# Side-chain changes in a minibinder against isomerase BH0283

The target, isomerase BH0283 or possibly one domain of it, had the sequence: MIIEFTTLAGTLTAKKVLLDAKTAGGTSNNIENGEAQESYFIELNFPAAPSNEFNSGEVSFISNALGGASIIDIRRTTVTDDLLVVLPSAKDVVDLQPKFDAIQKCPGSRGVIVTGIAPPESEYDFYSRFFCPKLLLDEDQVCGSAHCGLAPFWCKKLGKSDVFAYAASPRGGAVGMHLDEQNQRVLLPGKAVTVMEGTVLV

The 73-residue starting binder had the sequence: GKLKEYSFTIFRFDNGPDPFGDSELVFLVIKPVDDDDDEEIVSAARKERADGDSSTVRITVTLNGREVTFVLN

Predicted starting complex, target first:
């Protein structure tokens, strides 16, 4: 079963993925441990949106918008035109103090992705947060489309095609992803839970 | 017209990535049960935060020439 959505970033697809505990490596835990047949993975397929270096003439303003955060790289994503701001560490991402009024005035058409490398002992490769006050969404809890930009950046930086991230919003969420560089797609497994099912006669 | 049977599934993403970053979004997939039609209808609905007093979600689609509304609480 394949489901298609048209988005501003292009076509997004979702595909049900068979759970195989051996192949999936014990997969997930979890919606409530005992409910495996009602849980399944859906593969989300986003367009890759590589980023380009951004003129650093506005670093002080962007730093201040993030509560004085120390910035080590600033880029702009293609397609969605987000700022991608790299901090020295995952801890800096967790601890940043966003000033949404100032973030709204940052360059770019959509939002500000903030990211930082995870510690060596972490199960995650990097952390991220996404702020989009221009679209009246101060912080997105786990933004799938932000990974259109994050995956090309981090996969190149880390020299691998599979990376594991933590979205460090107040809710939080783990995000695995695969960069299909040949086709310029970012593949993200999402866990789905059936809420209702049945038949109707109409 | 003749009545048609449709099978449906409504699902949400669970605390992981979803296409819109909003766990309040649910998805409806419907297809006819009969063997000569593999057409699927896909729809999505968002729980309205401004609704204030309810977490009710409504998804309306057209099936067999009739509007059908699914209501989730």
């Amino acid at each position: 079963m394949i489901i298609e959505f048209t988005t501003l970033a292009g076509t997004l697809t979702a595909k049900k993925v068979l759970l195989d505990a051996k192949t999936a490596g014990g997969t997930s835990n979890n919606i409530e441990n005992g409910e495996a047949q009602e849980s399944y993975f859906i593969e989300l397929n986003f367009p890759a949106a590589p980023s380009n270096e951004f003129n650093s003439g506005e670093v002080s303003f962007i730093s201040n918008a993030l509560g004085g955060a120390s910035i080590i790289d600033i880029r702009r994503t293609t397609v969605t035109d987000d700022l991608l701001v790299v901090l020295p560490s995952a801890k800096d991402v967790v601890d940043l103090q966003p000033k949404f009024d100032a973030i709204q005035k940052c360059p770019g058409s959509r939002g500000v992705i903030v990211t930082g490398i995870a510690p060596p002992e972490s199960e995650y490769d990097f952390y991220s947060r996404f702020f989009c006050p221009k679209l009246l969404l101060d912080e997105d809890q786990v933004c799938g489309s932000a990974h259109c930009g994050l995956a090309p950046f981090w996969c190149k930086k880390l020299g691998k095609s599979d990376v594991f991230a933590y979205a460090a919003s107040p809710r939080g969420g783990a995000v695995g992803m695969h960069l299909d560089e040949q086709n310029q797609r970012v593949l993200l497994p999402g866990k789905a839970v059936t809420v209702m099912e049945g038949t109707v006669l109409v | 017209g003749k009545l048609k049977e449709y099978s449906f599934t409504i699902f949400r993403f669970d605390n992981g990535p979803d296409p819109f970053g909003d766990s309040e979004l649910v998805f409806l997939v419907i297809k006819p049960v009969d063997d000569d039609d593999d057409e699927e209808i896909v729809s999505a609905a968002r729980k309205e935060r401004a609704d204030g007093d309810s977490s009710t979600v409504r998804i309306t689609v057209t099936l067999n020439g009739r509007e059908v509304t699914f209501v989730l609480n």

In the starting model, the binder's first strand paired with the target's C-terminal strand, from Lys191 to Val202, through backbone hydrogen bonds. The binder loop that followed reached toward target Leu12, Leu44 and Leu188, while several binder side chains gathered around the target's terminal Val202. All structures and binding effects described here were computed, and none was measured.

Each round changed the parent sequence, meaning the best design so far, and was judged against it. Changes always refer to binder positions. Because they came in groups, explanations of individual effects are inferences.

## The periphery of the site

In round 1, predicted affinity after G16D/E40F/N64H was about unchanged. Loop residue Asp16 formed a salt bridge with target Arg171, and Phe40 rested against target Met1, where the original residues had made only glancing contact. His64, like the asparagine before it, hydrogen-bonded to the backbone of target Val202. The added contacts brought no evident benefit, and the parent sequence stayed.

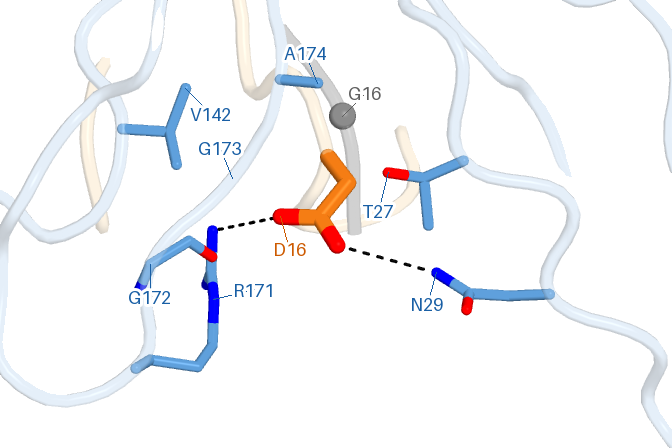
G16D near target Val142, Arg171 and Ala174, with the old side chain in gray, the new one in orange and target residues in blue. Throughout, dashed lines are the polar contacts of just the one model drawn; the description keeps to bonds found in a majority of the models.

## The paired strand and its neighbours

Round 2 introduced F8Y/V29F/F70S, which reduced predicted binding. The complex could not be modelled with confidence, so only the former contacts offered clues. Binder Phe8 had lain along the target strand from Met196 to Val200, whereas Val29 and Phe70 had been marginal to the interface. A hydroxyl on the ring at position 8, or disturbed packing within the binder's sheet, could have been responsible.

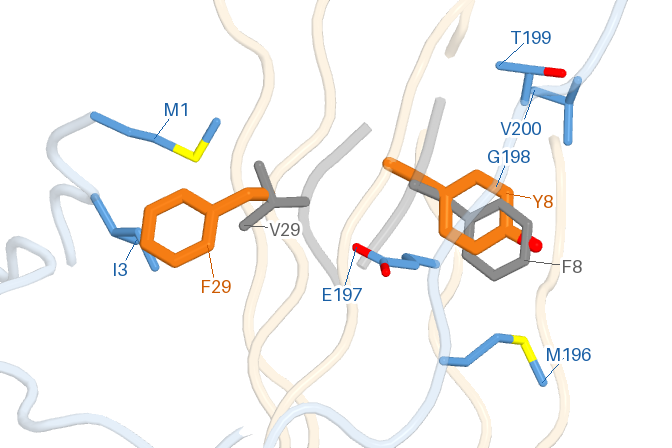
F8Y and V29F with target Met1, Ile3 and Met196 to Val200.

The computed outcome of round 3, F27I/F70T/L72N, was a loss, again without a reliable model. Binder Phe27 had contacted target Phe5, and binder Leu72 had met target Met196. The changes removed aromatic rings and made the binder's last strand more polar, plausibly weakening its hydrophobic face.

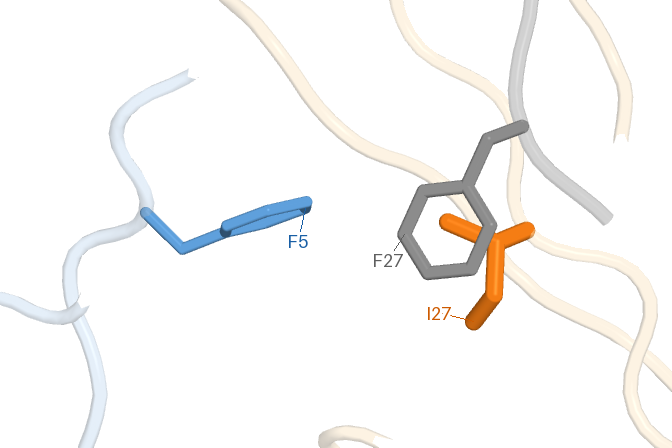
F27I with target Phe5.

In round 4, F11Q/R12L/D14N was predicted to make a looser binder, and its placement was uncertain. Binder Phe11 had rested on target Ile42 and Ala192, while Arg12 and Asp14 had paired with target Val193 and Lys191. Backbone pairing does not require these particular side chains, so altered packing or charge may have mattered.

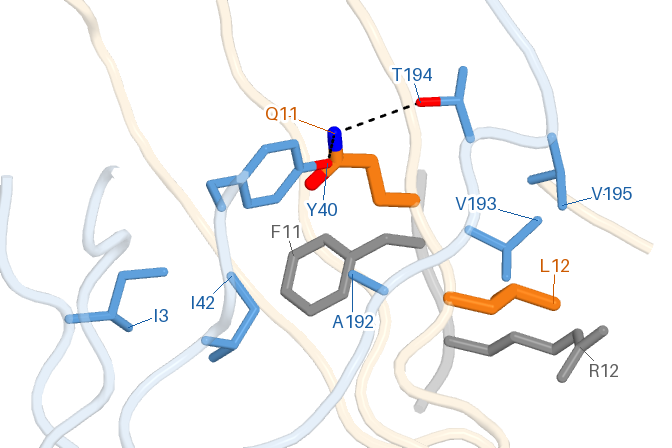
F11Q and R12L with target Tyr40, Ile42 and Ala192 to Val195.

According to the prediction, F8L/F11L/L63W in round 5 left the binder worse at holding the target. No dependable arrangement emerged. The leucines preserved hydrophobicity on the first strand but gave up flat aromatic surfaces, and tryptophan added considerable bulk where binder Leu63 had met target Val202.

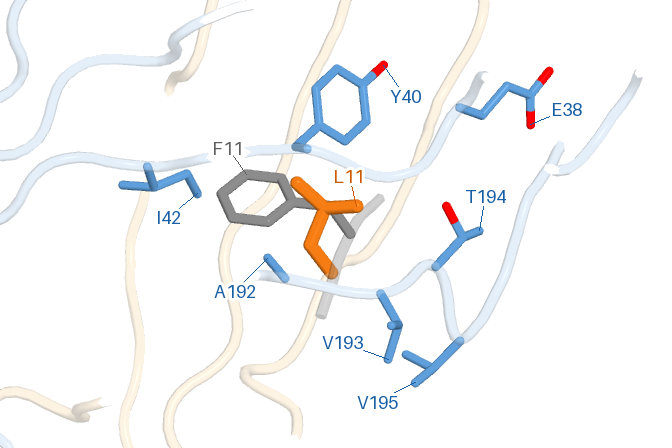
F11L with target Tyr40, Ile42 and Ala192 to Val195.

Predicted affinity after L3F/F8M/L63W, in round 6, was reduced, and the binding geometry was unresolved. Binder Leu3 and Leu63 had both touched target Val202, so enlarging them together may have crowded that terminus. A flexible methionine may also have been a poor substitute for the rigid ring of binder Phe8.

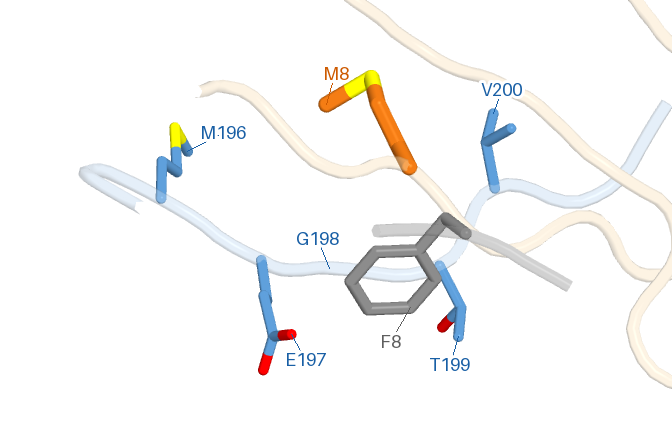
F8M with target Met196 to Val200.

Round 7 brought F8N/S23D, which lowered predicted binding and gave no trustworthy model. Binder Ser23 had only grazed target Arg171, so the small, polar replacement for Phe8 was the likelier cause. The starting design remained the parent sequence.

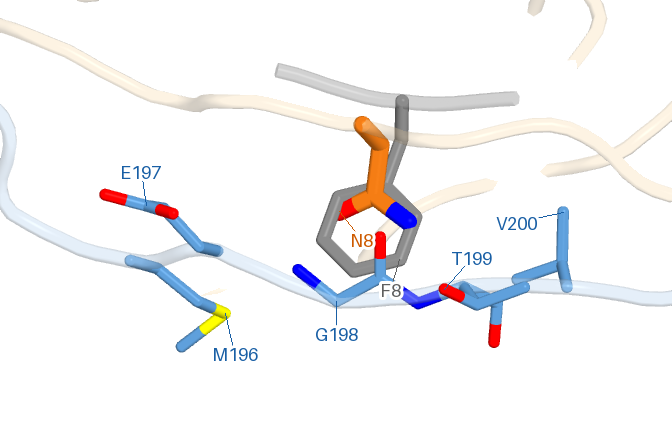
F8N with target Met196 to Val200.

## The loop beyond the first strand

For P17L/P19V in round 8, the computed outcome was a gain. Binder Pro17 had contacted target Leu188; Leu17 kept that contact and also reached Val142, Gly144 and Val175. Binder Pro19 had rested on target Leu12 and Leu44, whereas Val19 sat against Thr7, Leu12 and Phe46 and formed backbone hydrogen bonds with Ser145.

Proline has no backbone NH and restricts the chain's conformation. Replacing both prolines probably let the loop settle against the target, supplying hydrogen-bond donors along with branched hydrophobic side chains. This design became the parent sequence.

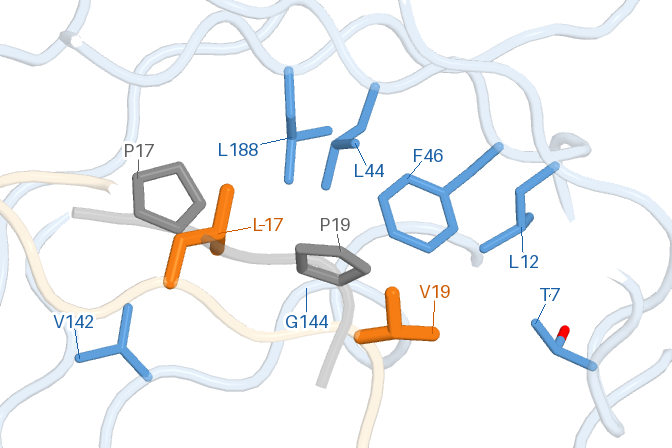
P19V and P17L with target Thr7, Leu12, Leu44, Phe46, Val142, Gly144 and Leu188.

In round 9, D14E/F20D/A44M was predicted to give a tighter binder. Glu14 preserved the contacts with target Lys191 and Val193, and Met44, on the third strand, lay against target Phe5 as alanine had. Binder Phe20 had contacted target Arg110, Phe130, Cys132, Leu135 and Leu137, but Asp20 only brushed the surface, including Arg110.

Meanwhile, binder Leu17 gained target Leu44, and binder Asp22 reached target Leu137 and the backbone of Gln141. A better-seated loop or a fuller contact from methionine may have outweighed the lost ring, though the contacts did not settle this. All three changes were carried forward.

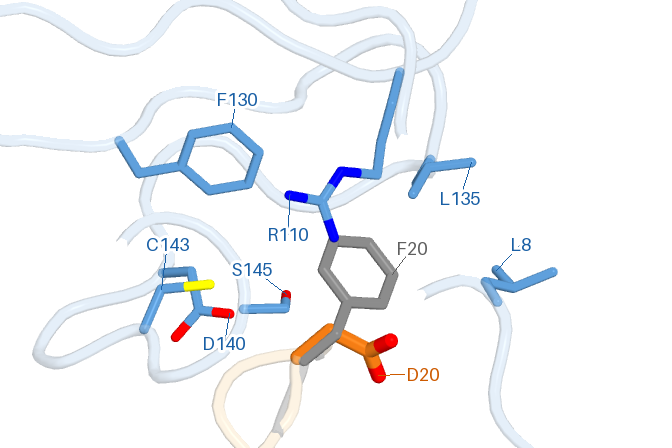
F20D with target Arg110, Phe130, Leu135, Asp140 and Ser145.

The prediction for round 10 was that E5K/I10L/D20K made the binder far worse at holding the target. Lys5 still contacted target Thr199 and Leu201, and Leu10 still paired with Val195 and Met196. Lys20, however, only skimmed target Leu137, and binder Leu17 lost target Gly144, Val175 and Leu188. A positive charge near target Arg110 may have displaced the loop. The changes were discarded.

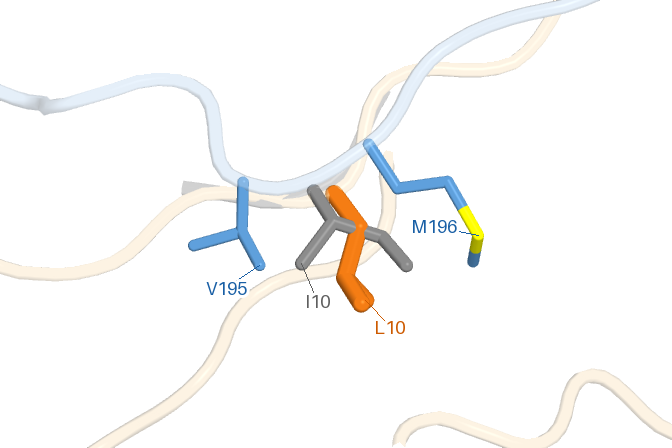
I10L with target Val195 and Met196.

## The strand pairing and adjoining loop

In round 11, predicted affinity after Y6E/F8L was reduced. Both positions kept their backbone hydrogen bonds, to target Val200 and Gly198 respectively. Yet Leu8 packed only against Val200, where phenylalanine had covered Met196 through Val200, and binder Val68 lost target Val202. Intact pairing apparently could not make up for thinner side-chain coverage.

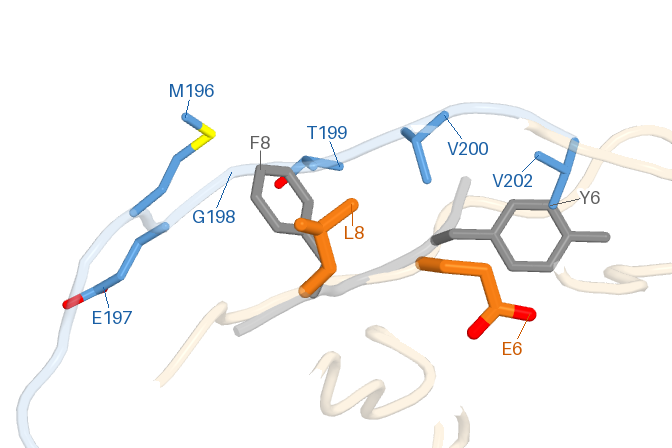
F8L and Y6E with target Met196 to Val200 and Val202.

F8E/L17V, in round 12, sharply reduced predicted binding. Glu8 retained only target Gly198 and put a negative charge near target Glu197. The shorter Val17 reached only target Val142, abandoning Leu44, Gly144, Val175 and Leu188. Binder Asp18 and Asp22 also lost hydrogen bonds to the target backbone. Weakening strand and loop together could explain the size of the drop.

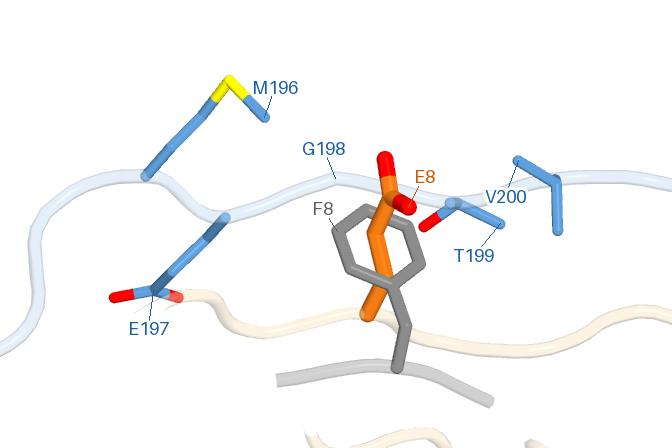
F8E with target Met196 to Val200.

Round 13 tested E14W/D18T/V68F, and the computed outcome was a loss. Thr18 replaced an unfavorable approach between binder Asp18 and target Asp140 with a hydrogen bond, and Phe68 added target Val200 to its contact with Val202. However, Trp14 shifted from target Val193 toward Gly190, and binder Leu17 lost target Leu44, Val142 and Val175. The local benefits seemed to come at the expense of loop packing, and the parent sequence was retained.

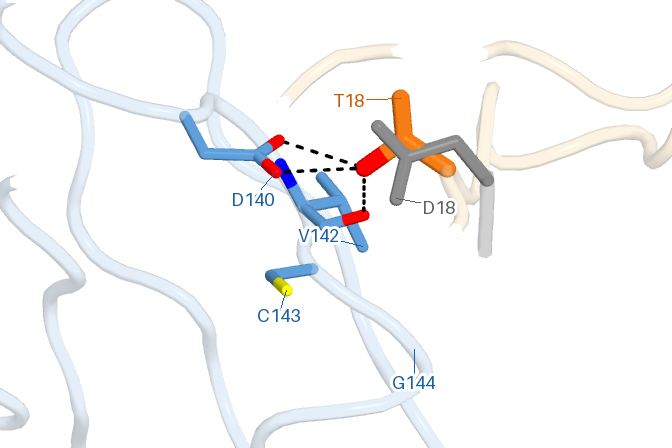
D18T with target Asp140, Val142, Cys143 and Gly144.

## The face and flanks of the binder's sheet

In round 14, E5V/E40I/L72K gave what was expected to be a looser binder. Val5 had little of glutamate's contact with target Thr199 and Leu201, and Ile40 no longer rested on target Met1. Lys72 kept target Val195 and added Met196, but brought a charge to that hydrophobic patch. Binder Asp18 also lost a hydrogen bond to target Gly144. No single cause stood out.

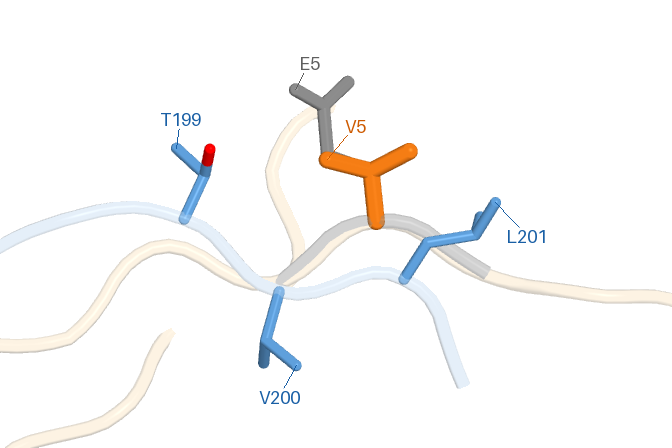
E5V with target Thr199, Val200 and Leu201, the old binder superimposed on the new pose.

By the prediction, F8V/N15D/F27Y in round 15 weakened the binder's hold. Val8, like leucine earlier, packed only against target Val200. Asp15 lost the hydrogen bond that asparagine had made to the backbone of target Ala174, consistent with a carboxylate lacking the amide's donor. Binder Leu17 also left target Gly144, Val175 and Leu188. A new contact between binder Tyr27 and target Ile3 apparently did not compensate.

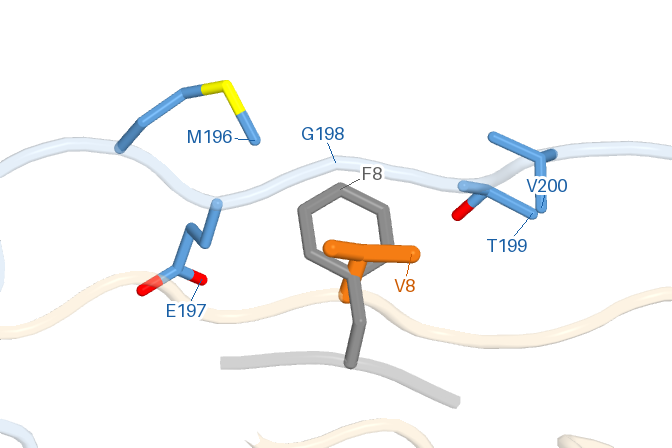
F8V with target Met196 to Val200.

Predicted affinity after I10V/N15Q/R49K, in round 16, was reduced. Val10 preserved the strand pairing, and Lys49 no longer placed a positive charge beside target Arg171. Gln15, though, bonded through its backbone to Arg171 and gave up target Ala174, while binder Leu17 lost target Leu44 and Val175. Asparagine's length, as well as its amide, may therefore have helped position the loop.

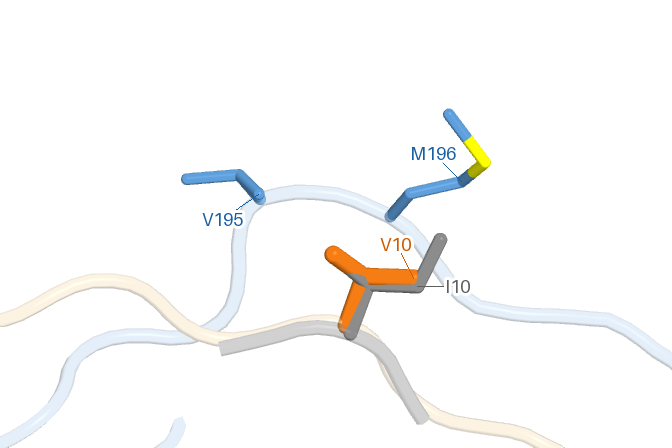
I10V with target Val195 and Met196.

M44V/L63W lowered predicted binding in round 17. Val44 still touched target Phe5, but Trp63, despite its size, made less contact with target Val202 than leucine had. Binder Asp18 also lost a hydrogen bond to target Gly144. Poor fit of the tryptophan or the shorter reach of valine could have contributed. The round 9 design remained the parent sequence.

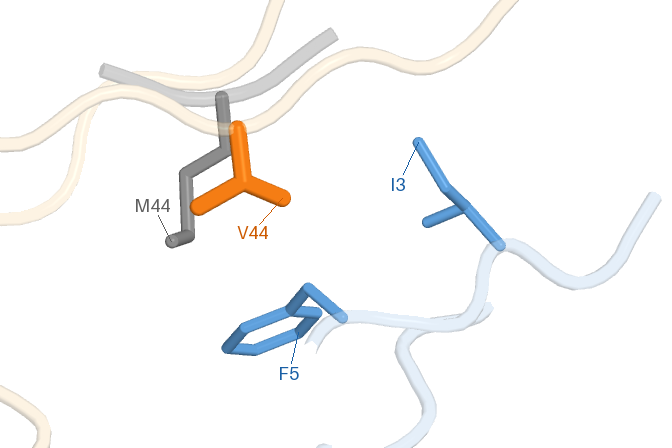
M44V with target Ile3 and Phe5.

For E5G/F11N/I30Y in round 18, the computed outcome was a gain. Asn11 kept phenylalanine's contacts with target Tyr40 and Ala192, added Ile42, and hydrogen-bonded to Tyr40 and Thr194. A short amide plausibly suited these hydroxyl-bearing neighbours; the earlier glutamine and leucine had come with other changes on a different parent sequence. Gly5 gave up packing against target Thr199 and Leu201, and Tyr30, like isoleucine, remained peripheral. The new hydrogen bonds were the most apparent advantage, although Asn11 was never tested alone. The changes were kept.

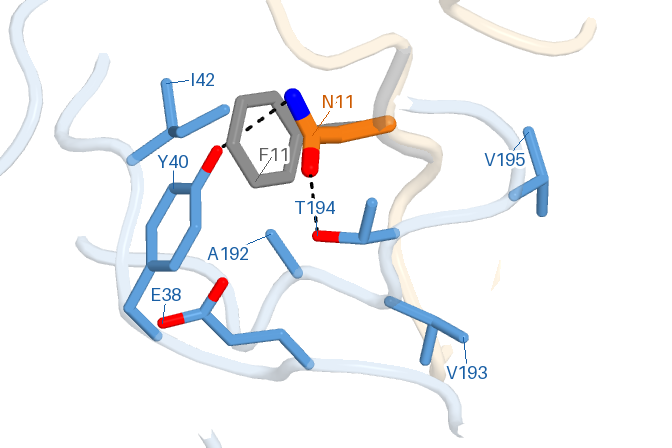
F11N with target Tyr40, Ile42, Ala192 and Thr194.

## What the target asked of a binder

The best design carried E5G/F11N/D14E/P17L/P19V/F20D/I30Y/A44M. It was predicted to bind far better than the starting design, and its interface was modelled with confidence.

Its sequence was: GKLKGYSFTINRFENGLDVDGDSELVFLVYKPVDDDDDEEIVSMARKERADGDSSTVRITVTLNGREVTFVLN

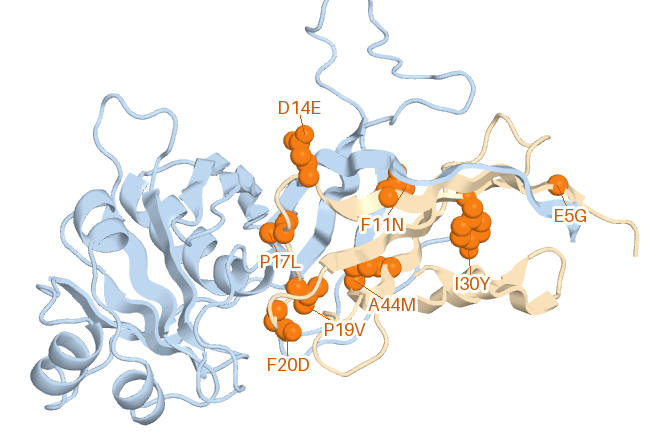
The whole final complex, with the target in pale blue, the binder in pale orange and side chains that differ from the start as orange spheres.

The predictions favored a binder strand paired along target Lys191 to Val202, with phenylalanine at position 8 lying across Met196 to Thr199. Every design that replaced this phenylalanine fared worse, although other changes always accompanied the replacement. At binder position 11, the best design placed asparagine between target Tyr40 and Thr194.

In the binder loop, the predictions favored asparagine at 15 for the backbone of target Ala174, leucine at 17 to reach target Val142, Val175 and Leu188, and valine at 19 against target Leu12 and Phe46. Aspartate at binder position 20 and methionine at 44, against target Phe5, belonged to a favored combination, as did glutamate at 14.

The predictions argued, with the caution due to grouped changes, against prolines at binder positions 17 and 19, lysine at 20, and tryptophan at 63 beside target Val202. Above all, they disfavored designs that thinned the packing at position 8 or drew Leu17 away from target Val175, even when new contacts appeared elsewhere.